The site on RemB, an extracellular matrix regulator from Bacillus, poses a mixed chemical problem. Nonpolar side chains from its helices, strands and loops lie among lysines, acidic residues and exposed backbone, so a binder has to cover hydrophobic surface without stranding polar groups away from water.

Target sequence: MYISIGGDQVVKAKDLLAVLDCQTVKNSSSVQEFLGKWPVKPIQIGTDTCKSIVVTANHIYFSPLSSSTLIKRSKRGPLYD

Starting antibody Fv: VH: QVQLVQSGAEVKKPGSSVKVSCKASGGIENYQKLSWVRQAPGQGLEWMGWIAPIFGDTNYAQKFQGRVIITADESSNTAYMELNSLKSEDTAVYYCAKPDYDSPNNYDWLTSLVFGIWGQGTMVTVSS VL: DIVLTQTPLSLPVSLGDQASISCRSSQSLVDSDGNNLLHWYLQKPGQSPKLLIYKASNRASGVPDRFSGSGSGTDFTLKISRVEAEDLGVYFCSQDINYKTATFGAGTKLELK

The predicted pose of the binder on its target:
């Protein structure tokens, strides 16, 4: 199952490790330090202001979609499969 | 690669304000911190503050808190530094600077204040 | 309020000399991963600063291997094994250990005798 995370970008639901709210991350220096040391360069989706950060097994994405929107999409059933 | 191109030199009177622009050409990552650094004639480098446009977040050196405003316009890839209540000691070259995350060993893409890319500098002269 | 103290403030050399510049921090610059967040820049006359060394010992892209950085904690050294004319200028150290602010040393002018 694939989840659209903004623009034309999709990720596999099974690869989704975390969805972080950008305002929460903005207010936490310890989370920013952890994310900033991630070994893989992040991918910015479009030019819009960040609403969520999508952490997968392979990449970190800056998404213009809210964390609540992405969480709802990740809970869709396997009926597509 | 990313190049930072700044606005031209300015001559200002004490008590006025200046707004210097810094345009990024090529690709830019909005999650990176873009800093402003100044250098008075014959003096060292002084960090003023940064903006992280992806978060809409700023941080200023204590010395400049209340006088400096750093903003960004994402549609034009341009950052601005405004310094208010100018004094003669604010006469300096003002640089914008940011990390260069195209380096293979640069893991601090979010938090780093390591300045791999610099603008050409903008001379601001404050005189009566 | 992290202070970086550079010595010497002026370093006269002849071309081909080895040069050594010290940067001492008022606080440890070691982060939680063991990295030393101390960086070196060269500013040639009339130019913007240019990054030479990041995280104490890593050469930036395009920087010749005659430049080397060393040290940890509070004491750091930049060495130039054989000074060339293009190496003349002012060297600055900087730090960003708290991930929120940066400070610079006062600079070391490398100049011909």
């Amino acid at each position: 199952m694939y989840i659209s995370i903004g623009g034309d970008q999709v990720v596999k639901a099974k690869d989704l490790l975390a969805v972080l709210d950008c305002q929460t991350v903005k207010n936490s220096s310890s989370v920013q330090e952890f994310l900033g040391k991630w070994p893989v360069k992040p991918i910015q989706i479009g030019t819009d202001t960040c609403k969520s950060i999508v952490v997968t097994a392979n990449h970190i994405y800056f998404s213009p979609l809210s964390s609540s929107t992405l969480i709802k999409r990740s809970k869709r059933g396997p009926l597509y499969d | 690669q990313v190049q930072l191109v700044q606005s031209g030199a300015e001559v200002k009177k004490p008590g006025s304000s200046v707004k210097v622009s810094c345009k990024a050409s090529g690709g830019i990552e909005n999650y990176q911190k873009l800093s402003w650094v100044r250098q008075a004639p014959g003096q060292g480098l002084e960090w003023m503050g940064w903006i992280a446009p992806i978060f809409g977040d700023t941080n200023y050196a204590q010395k400049f808190q209340g006088r400096v405003i750093i903003t960004a316009d994402e549609s034009s890839n341009t950052a601005y530094m405004e310094l208010n209540s100018l004094k003669s000691e604010d006469t300096a070259v003002y640089y914008c600077a940011k990390p260069d995350y195209d380096s293979p060993n640069n893991y601090d893409w979010l938090t780093s204040l390591v300045f791999g890319i610099w603008g050409q500098g903008t001379m601001v002269t404050v005189s009566s | 309020d992290i202070v970086l103290t550079q010595t010497p403030l002026s370093l006269p050399v002849s071309l081909g000399d080895q040069a050594s510049i010290s940067c001492r921090s008022s606080q440890s610059l070691v982060d939680s991963d063991g990295n030393n967040l101390l960086h070196w820049y060269l500013q040639k006359p009339g130019q913007s600063p240019k990054l030479l060394i990041y995280k104490a010992s890593n050469r930036a892209s395009g920087v010749p291997d005659r430049f080397s950085g060393s040290g940890s904690g509070t004491d750091f050294t930049l060495k130039i094994s054989r000074v060339e004319a293009e190496d003349l200028g002012v060297y600055f150290c900087s730090q960003d250990i708290n991930y929120k602010t940066a400070t610079f040393g006062a600079g070391t002018k490398l100049e011909l005798k």

Residues are numbered sequentially along each chain. Binder residues are labelled heavy or light, and unlabelled residues belong to RemB. However plausible, the structures and binding effects described here are computed, not measured. Each step edits the best design so far, called the reference, and is compared with it.

## Step 1: light 99

The light Tyr99Arg variant is predicted to gain affinity and becomes the reference. In CDR-L3, the tyrosine rests against Glu33 and hydrogen-bonds to Lys37. Arginine keeps the Glu33 contact and adds a salt bridge to it, which probably outweighs placing a positive charge near Lys37. Elsewhere, heavy Glu29 pairs with Lys41 and heavy Trp109 gains a hydrogen bond to the Gly36 backbone, while light Asp31 loses its bridge to Lys37.

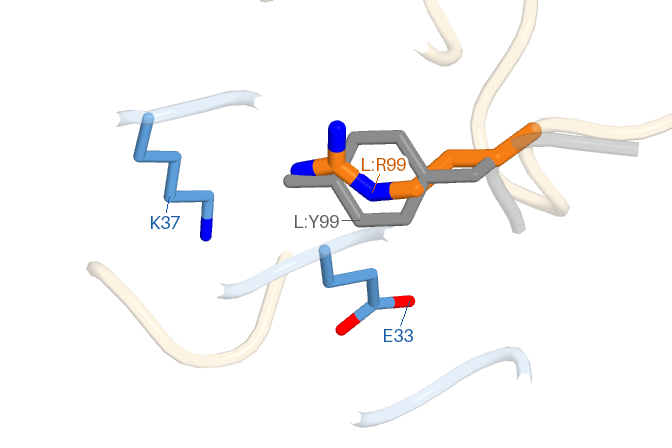
Light Tyr99Arg is shown with the old side chain in gray, the new one in orange, and target Glu33 and Lys37 in blue. The close-ups each come from a single predicted structure, whose polar contacts are dashed; the text goes by what most predictions agree on, which may be fewer bonds.

## Step 2: heavy 34

In the heavy Leu34Phe variant, modelled binding is weaker than in the reference, and the edit is dropped. Neither residue at this CDR-H1 position makes steady contact with RemB, so the contacts do not explain the loss.

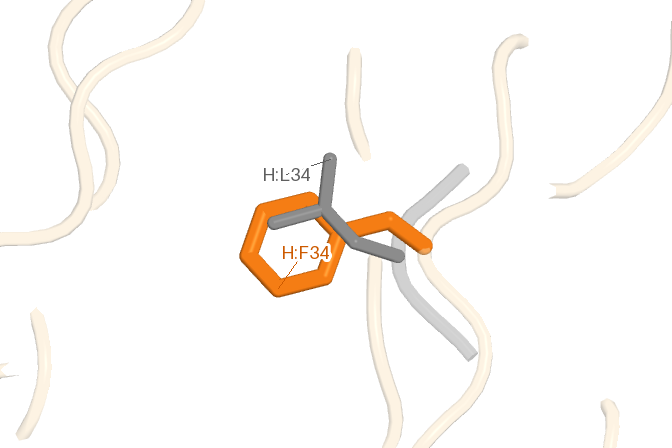
Heavy Leu34Phe has no target residue close enough to be drawn.

## Step 3: heavy 110

Upon heavy Leu110Arg, the complex is expected to form far less readily, and the reference stands. The CDR-H3 leucine lies against helical Gln32, whereas the variant cannot be placed reliably on the target. A long, charged side chain may be hard to accommodate against this helix.

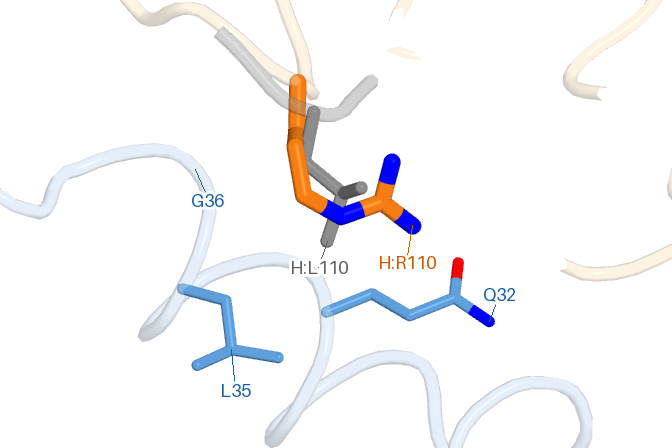
Heavy Leu110Arg is shown with target Gln32, Leu35 and Gly36.

## Step 4: heavy 54

The heavy Ile54Phe variant loses much of its predicted affinity and is discarded. The CDR-H2 isoleucine fits among Gln44, Cys50 and Phe62, with a main-chain hydrogen bond to Cys50. Phenylalanine yields no dependable binding geometry, suggesting that shape matters here as well as hydrophobicity.

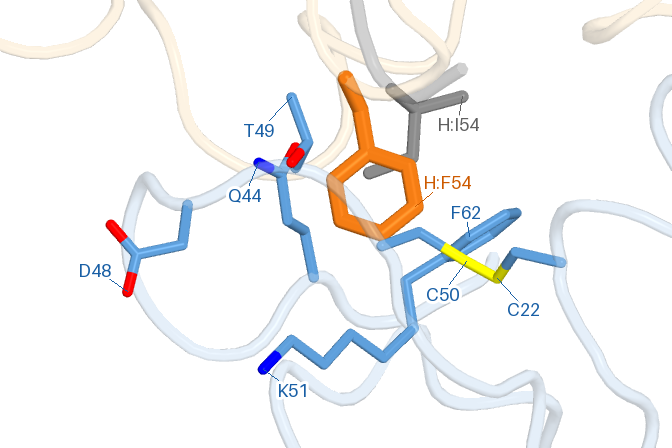
Heavy Ile54Phe is laid onto the earlier design's pose, near target Gln44, Cys50 and Phe62.

## Step 5: heavy 55, 56 and 57

With heavy Phe55Leu, Gly56Leu and Asp57Glu in CDR-H2, computed binding is far weaker than in the reference, which is retained. Heavy Phe55 nestles against Cys22, Val25, Lys26 and Ile53, but leucine only grazes Cys22, Lys26 and Gln32. Heavy Leu56 adds a backbone hydrogen bond to Lys26 and contact with Thr49, and heavy Glu57 stays against Lys26. Heavy Trp109 loses a hydrogen bond to Gly36. Lost aromatic packing is a plausible cause, though no edit is isolated.

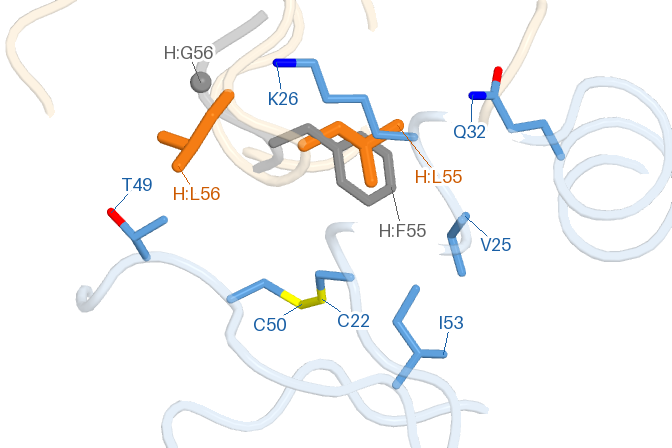
Heavy Phe55Leu and Gly56Leu are shown with target Cys22, Val25, Lys26, Thr49 and Ile53.

## Step 6: heavy 30 and 110, light 33

Upon heavy Asn30Gln, heavy Leu110Glu and light Asp33Lys, the complex is predicted to form far less readily, and none is kept. The original residues contact Gln44, Gln32 and Lys37, respectively, and the variant's placement is uncertain. Reversing the CDR-L1 charge could turn a salt bridge with Lys37 into repulsion, but the other edits may also contribute.

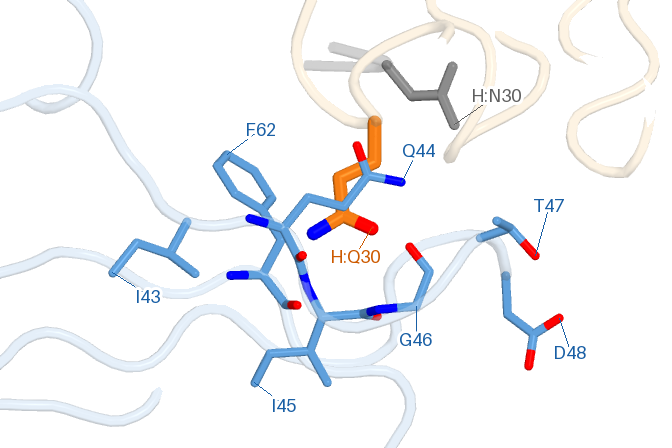
Heavy Asn30Gln is laid onto the earlier design's pose, near target Gln44, Thr47 and Phe62.

## Step 7: heavy 55, 107 and 109

The heavy Phe55Tyr, Tyr107Ile and Trp109Phe variant suffers a large loss of computed affinity and is set aside. In the reference, heavy Trp109 hydrogen-bonds to the backbone of Leu35, Gly36 and Trp38 and lies against Pro42 and Phe62, while heavy Tyr107 merely brushes Gly36. No reliable structure emerges for the variant. Removing the indole NH could be costly, as could bringing a hydroxyl into the largely nonpolar surroundings of heavy Phe55.

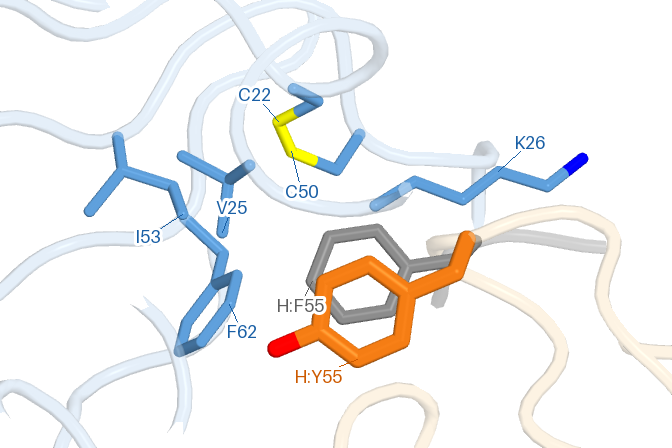
Heavy Phe55Tyr is laid onto the earlier design's pose, near target Cys22, Val25, Lys26 and Ile53.

## Step 8: heavy 28 and 30, light 33

In the variant with heavy Ile28Thr, heavy Asn30Glu and light Asp33Asn, predicted binding is far weaker, so the reference stays. Heavy Ile28 originally skims Gln44, heavy Asn30 holds it through packing and a backbone hydrogen bond, and light Asp33 pairs with Lys37. The new contacts cannot be assigned with confidence. As in step 6, heavy Asn30 and light Asp33 change together, so their effects remain entangled.

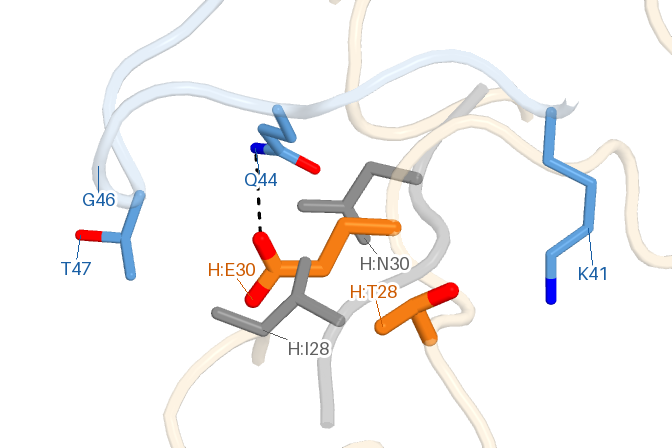
Heavy Asn30Glu and Ile28Thr are shown with target Lys41, Gln44, Gly46 and Thr47.

## Step 9: heavy 101, light 35 and 99

Upon heavy Tyr101Pro, light Asn35Asp and light Arg99His, the modelled complex forms more readily, and all three enter the reference. The CDR-H3 proline gives up most of the tyrosine's contact with Lys41. Light Asp35 forms a salt bridge to Lys37, where asparagine has no steady partner. Light His99 still touches Glu33, losing the salt bridge but also the like charge beside Lys37.

Heavy Asp108 now pairs with Lys37 too. Heavy Trp109 shifts its packing from Leu35 and Phe62 to Val40 and Lys41 and loses a hydrogen bond to Gly36. Better charge matching around Lys37 may underlie the gain, but no single edit can be credited.

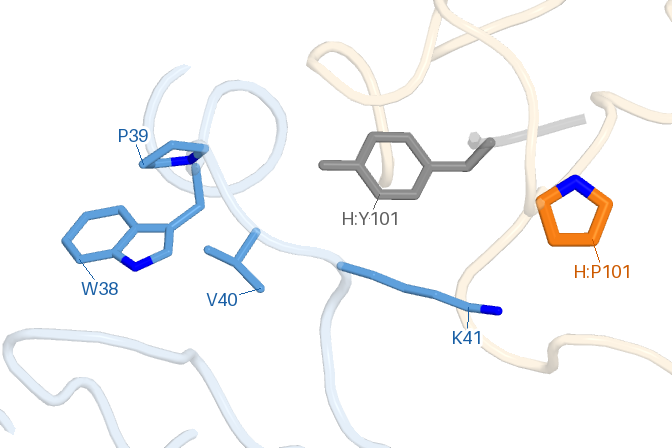
Heavy Tyr101Pro is shown with target Trp38, Pro39, Val40 and Lys41.

## Step 10: heavy 28

The heavy Ile28Phe variant roughly keeps its predicted affinity and is not adopted. Isoleucine has no steady target contact here, and phenylalanine only just reaches Gln44, consistent with a CDR-H1 position at the rim of the interface.

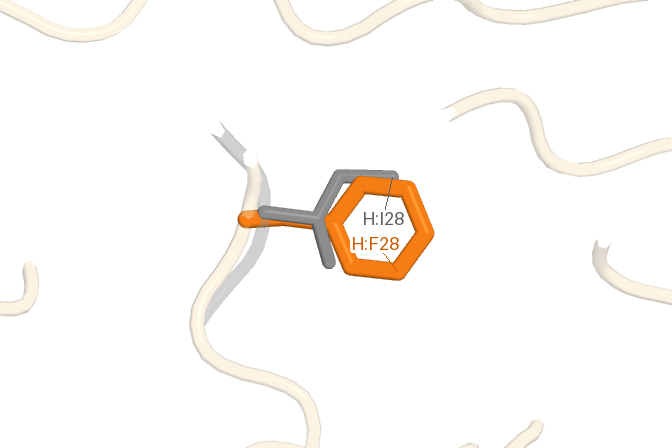
Heavy Ile28Phe is shown with no target residue near enough to draw.

## Step 11: heavy 56, 107 and 108

In the heavy Gly56Tyr, Tyr107Arg and Asp108Tyr variant, computed binding is weaker than in the reference, and the edits are dropped. Heavy Tyr56 hydrogen-bonds to Lys26 and Thr49, which glycine scarcely reaches. Heavy Arg107 remains marginal, although it brings positive charge toward Lys37, and heavy Tyr108 replaces a salt bridge to Lys37 with packing. The cause is unresolved, but added hydrogen bonds evidently do not guarantee improvement.

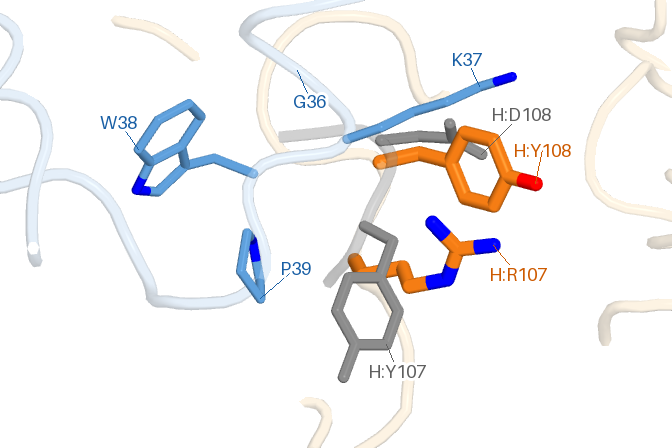
Heavy Tyr107Arg and Asp108Tyr are shown with target Gly36, Lys37, Trp38 and Pro39.

## Step 12: heavy 30, 31 and 54

Upon heavy Asn30Asp, Tyr31Trp and Ile54Val, the complex is expected to form far less readily, leaving the reference unchanged. Heavy Asp30 still hydrogen-bonds to Gln44, though no longer through its backbone. Heavy Trp31 retains Pro42 and Phe62 and adds Lys41, while heavy Val54 retains Cys50 and Phe62 but loses Gln44. These modest changes hint at a poorer fit around Gln44 without explaining so large a loss.

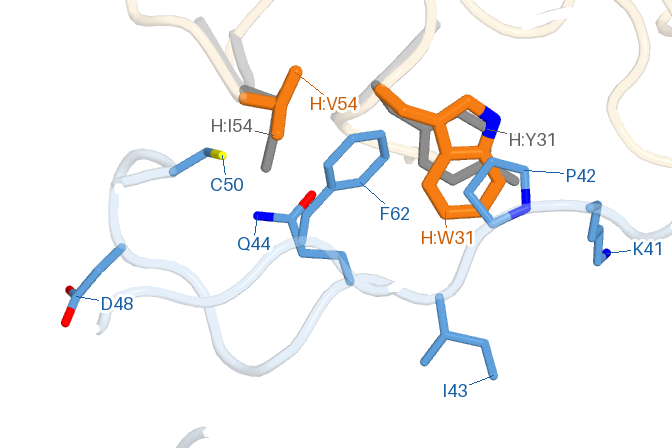
Heavy Ile54Val and Tyr31Trp are shown with target Lys41, Pro42, Gln44, Cys50 and Phe62.

## Step 13: heavy 31, 54 and 107

The heavy Tyr31Gly, Ile54Leu and Tyr107Leu variant falls sharply in predicted affinity and is discarded. Its orientation on RemB is unresolved. Glycine removes the ring that covers Pro42 and Phe62, and leucine alters the branching beside Cys50. Either seems a likelier cause than replacing the peripheral heavy Tyr107.

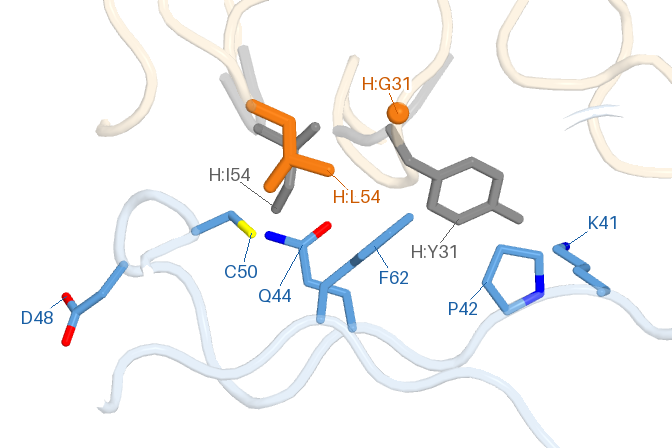
Heavy Ile54Leu and Tyr31Gly are shown with target Pro42, Gln44, Cys50 and Phe62.

## Step 14: heavy 30 and 52, light 99

With heavy Asn30Pro, heavy Ala52Lys and light His99Tyr, modelled binding is far weaker than in the reference, which stands. No trustworthy arrangement of the complex is found. Proline may disturb the backbone that bonds to Gln44, and lysine adds bulk and charge at a CDR-H2 position without steady target contact. The effect of restoring tyrosine beside Glu33 cannot be separated from these.

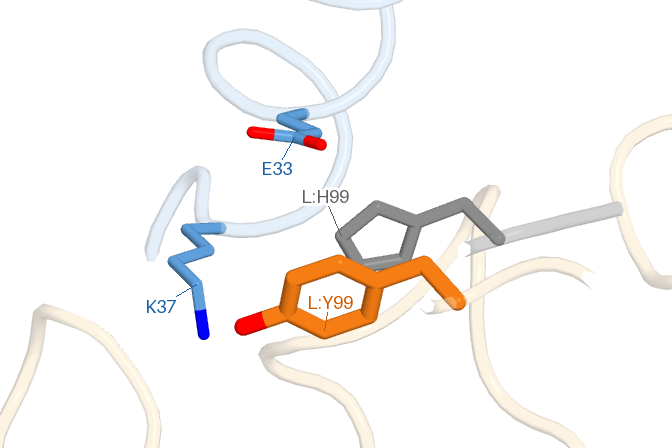
Light His99Tyr is shown with target Glu33 and Lys37.

## Step 15: heavy 107

Upon heavy Tyr107Phe, the complex is predicted to form about as readily, and tyrosine is retained. Its glancing contacts with Gly36 and Lys37 disappear in the variant, while heavy Glu29 settles against Lys41. The hydroxyl appears to contribute little.

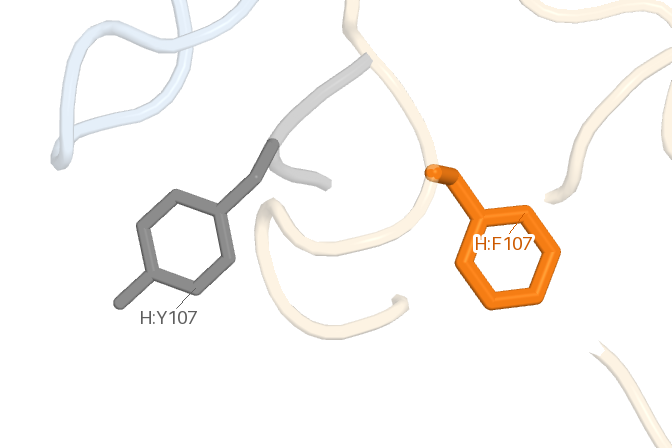
Heavy Tyr107Phe is shown with the old binder laid onto the new pose and no target residue close enough to draw.

## Step 16: heavy 108

The heavy Asp108Asn variant gains computed affinity and becomes the reference. This CDR-H3 residue exchanges its salt bridge to Lys37 for a hydrogen bond to the Glu33 backbone and packing against Gly36. Lys37 also loses an apparently intermittent bridge with light Asp31 and its proximity to the like-charged light Lys55. Unlike a carboxylate, an amide can donate a hydrogen bond to a backbone carbonyl, which may be worth more when light Asp33 already pairs with Lys37.

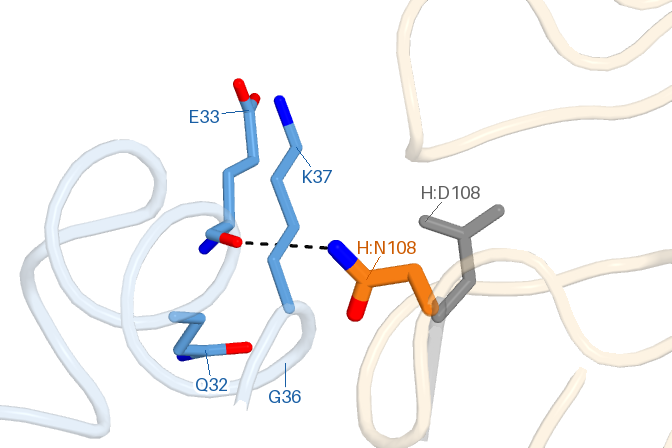
Heavy Asp108Asn is shown with target Gln32, Glu33, Gly36 and Lys37.

## What the predictions favor

The best design comes from step 16 and differs from the start by heavy Tyr101Pro, heavy Asp108Asn, light Asn35Asp and light Tyr99His. Its predicted binding is far better than that of the starting Fv, and its modelled interface is moderately confident.

Final sequence: VH: QVQLVQSGAEVKKPGSSVKVSCKASGGIENYQKLSWVRQAPGQGLEWMGWIAPIFGDTNYAQKFQGRVIITADESSNTAYMELNSLKSEDTAVYYCAKPDPDSPNNYNWLTSLVFGIWGQGTMVTVSS VL: DIVLTQTPLSLPVSLGDQASISCRSSQSLVDSDGDNLLHWYLQKPGQSPKLLIYKASNRASGVPDRFSGSGSGTDFTLKISRVEAEDLGVYFCSQDINHKTATFGAGTKLELK

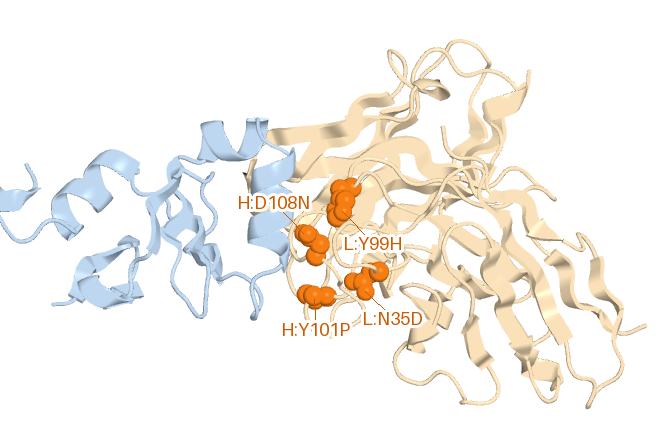
The final complex is shown with the target in pale blue, the binder in pale orange, and side chains that differ from the start as orange spheres.

The predictions favor a closely fitted hydrophobic core supplied by the heavy chain. Heavy Ile54 provides a branched aliphatic group against Gln44, Cys50 and Phe62, and heavy Leu110 an uncharged one against Gln32, Leu35, Gly36 and Phe62; single edits support both choices. Contacts and combined edits, which are weaker evidence, favor aromatic rings at heavy Tyr31, over Pro42 and Phe62, and heavy Phe55, beside Val25 and Ile53. They also favor heavy Trp109, whose indole can both pack and bond to target backbone.

Around this core, the preferred polar groups are a neutral hydrogen-bond donor at heavy 108 and, less certainly, heavy Asn30 at Gln44, heavy Glu29 and Asp102 at Lys41, CDR-L1 acids near Lys37, and light His99 against Glu33. Phenylalanine at heavy 28 or 107 makes little difference. The predictions argue against a ring at heavy 34 or 54, charge at heavy 110, and trading core packing for extra contacts at the rim.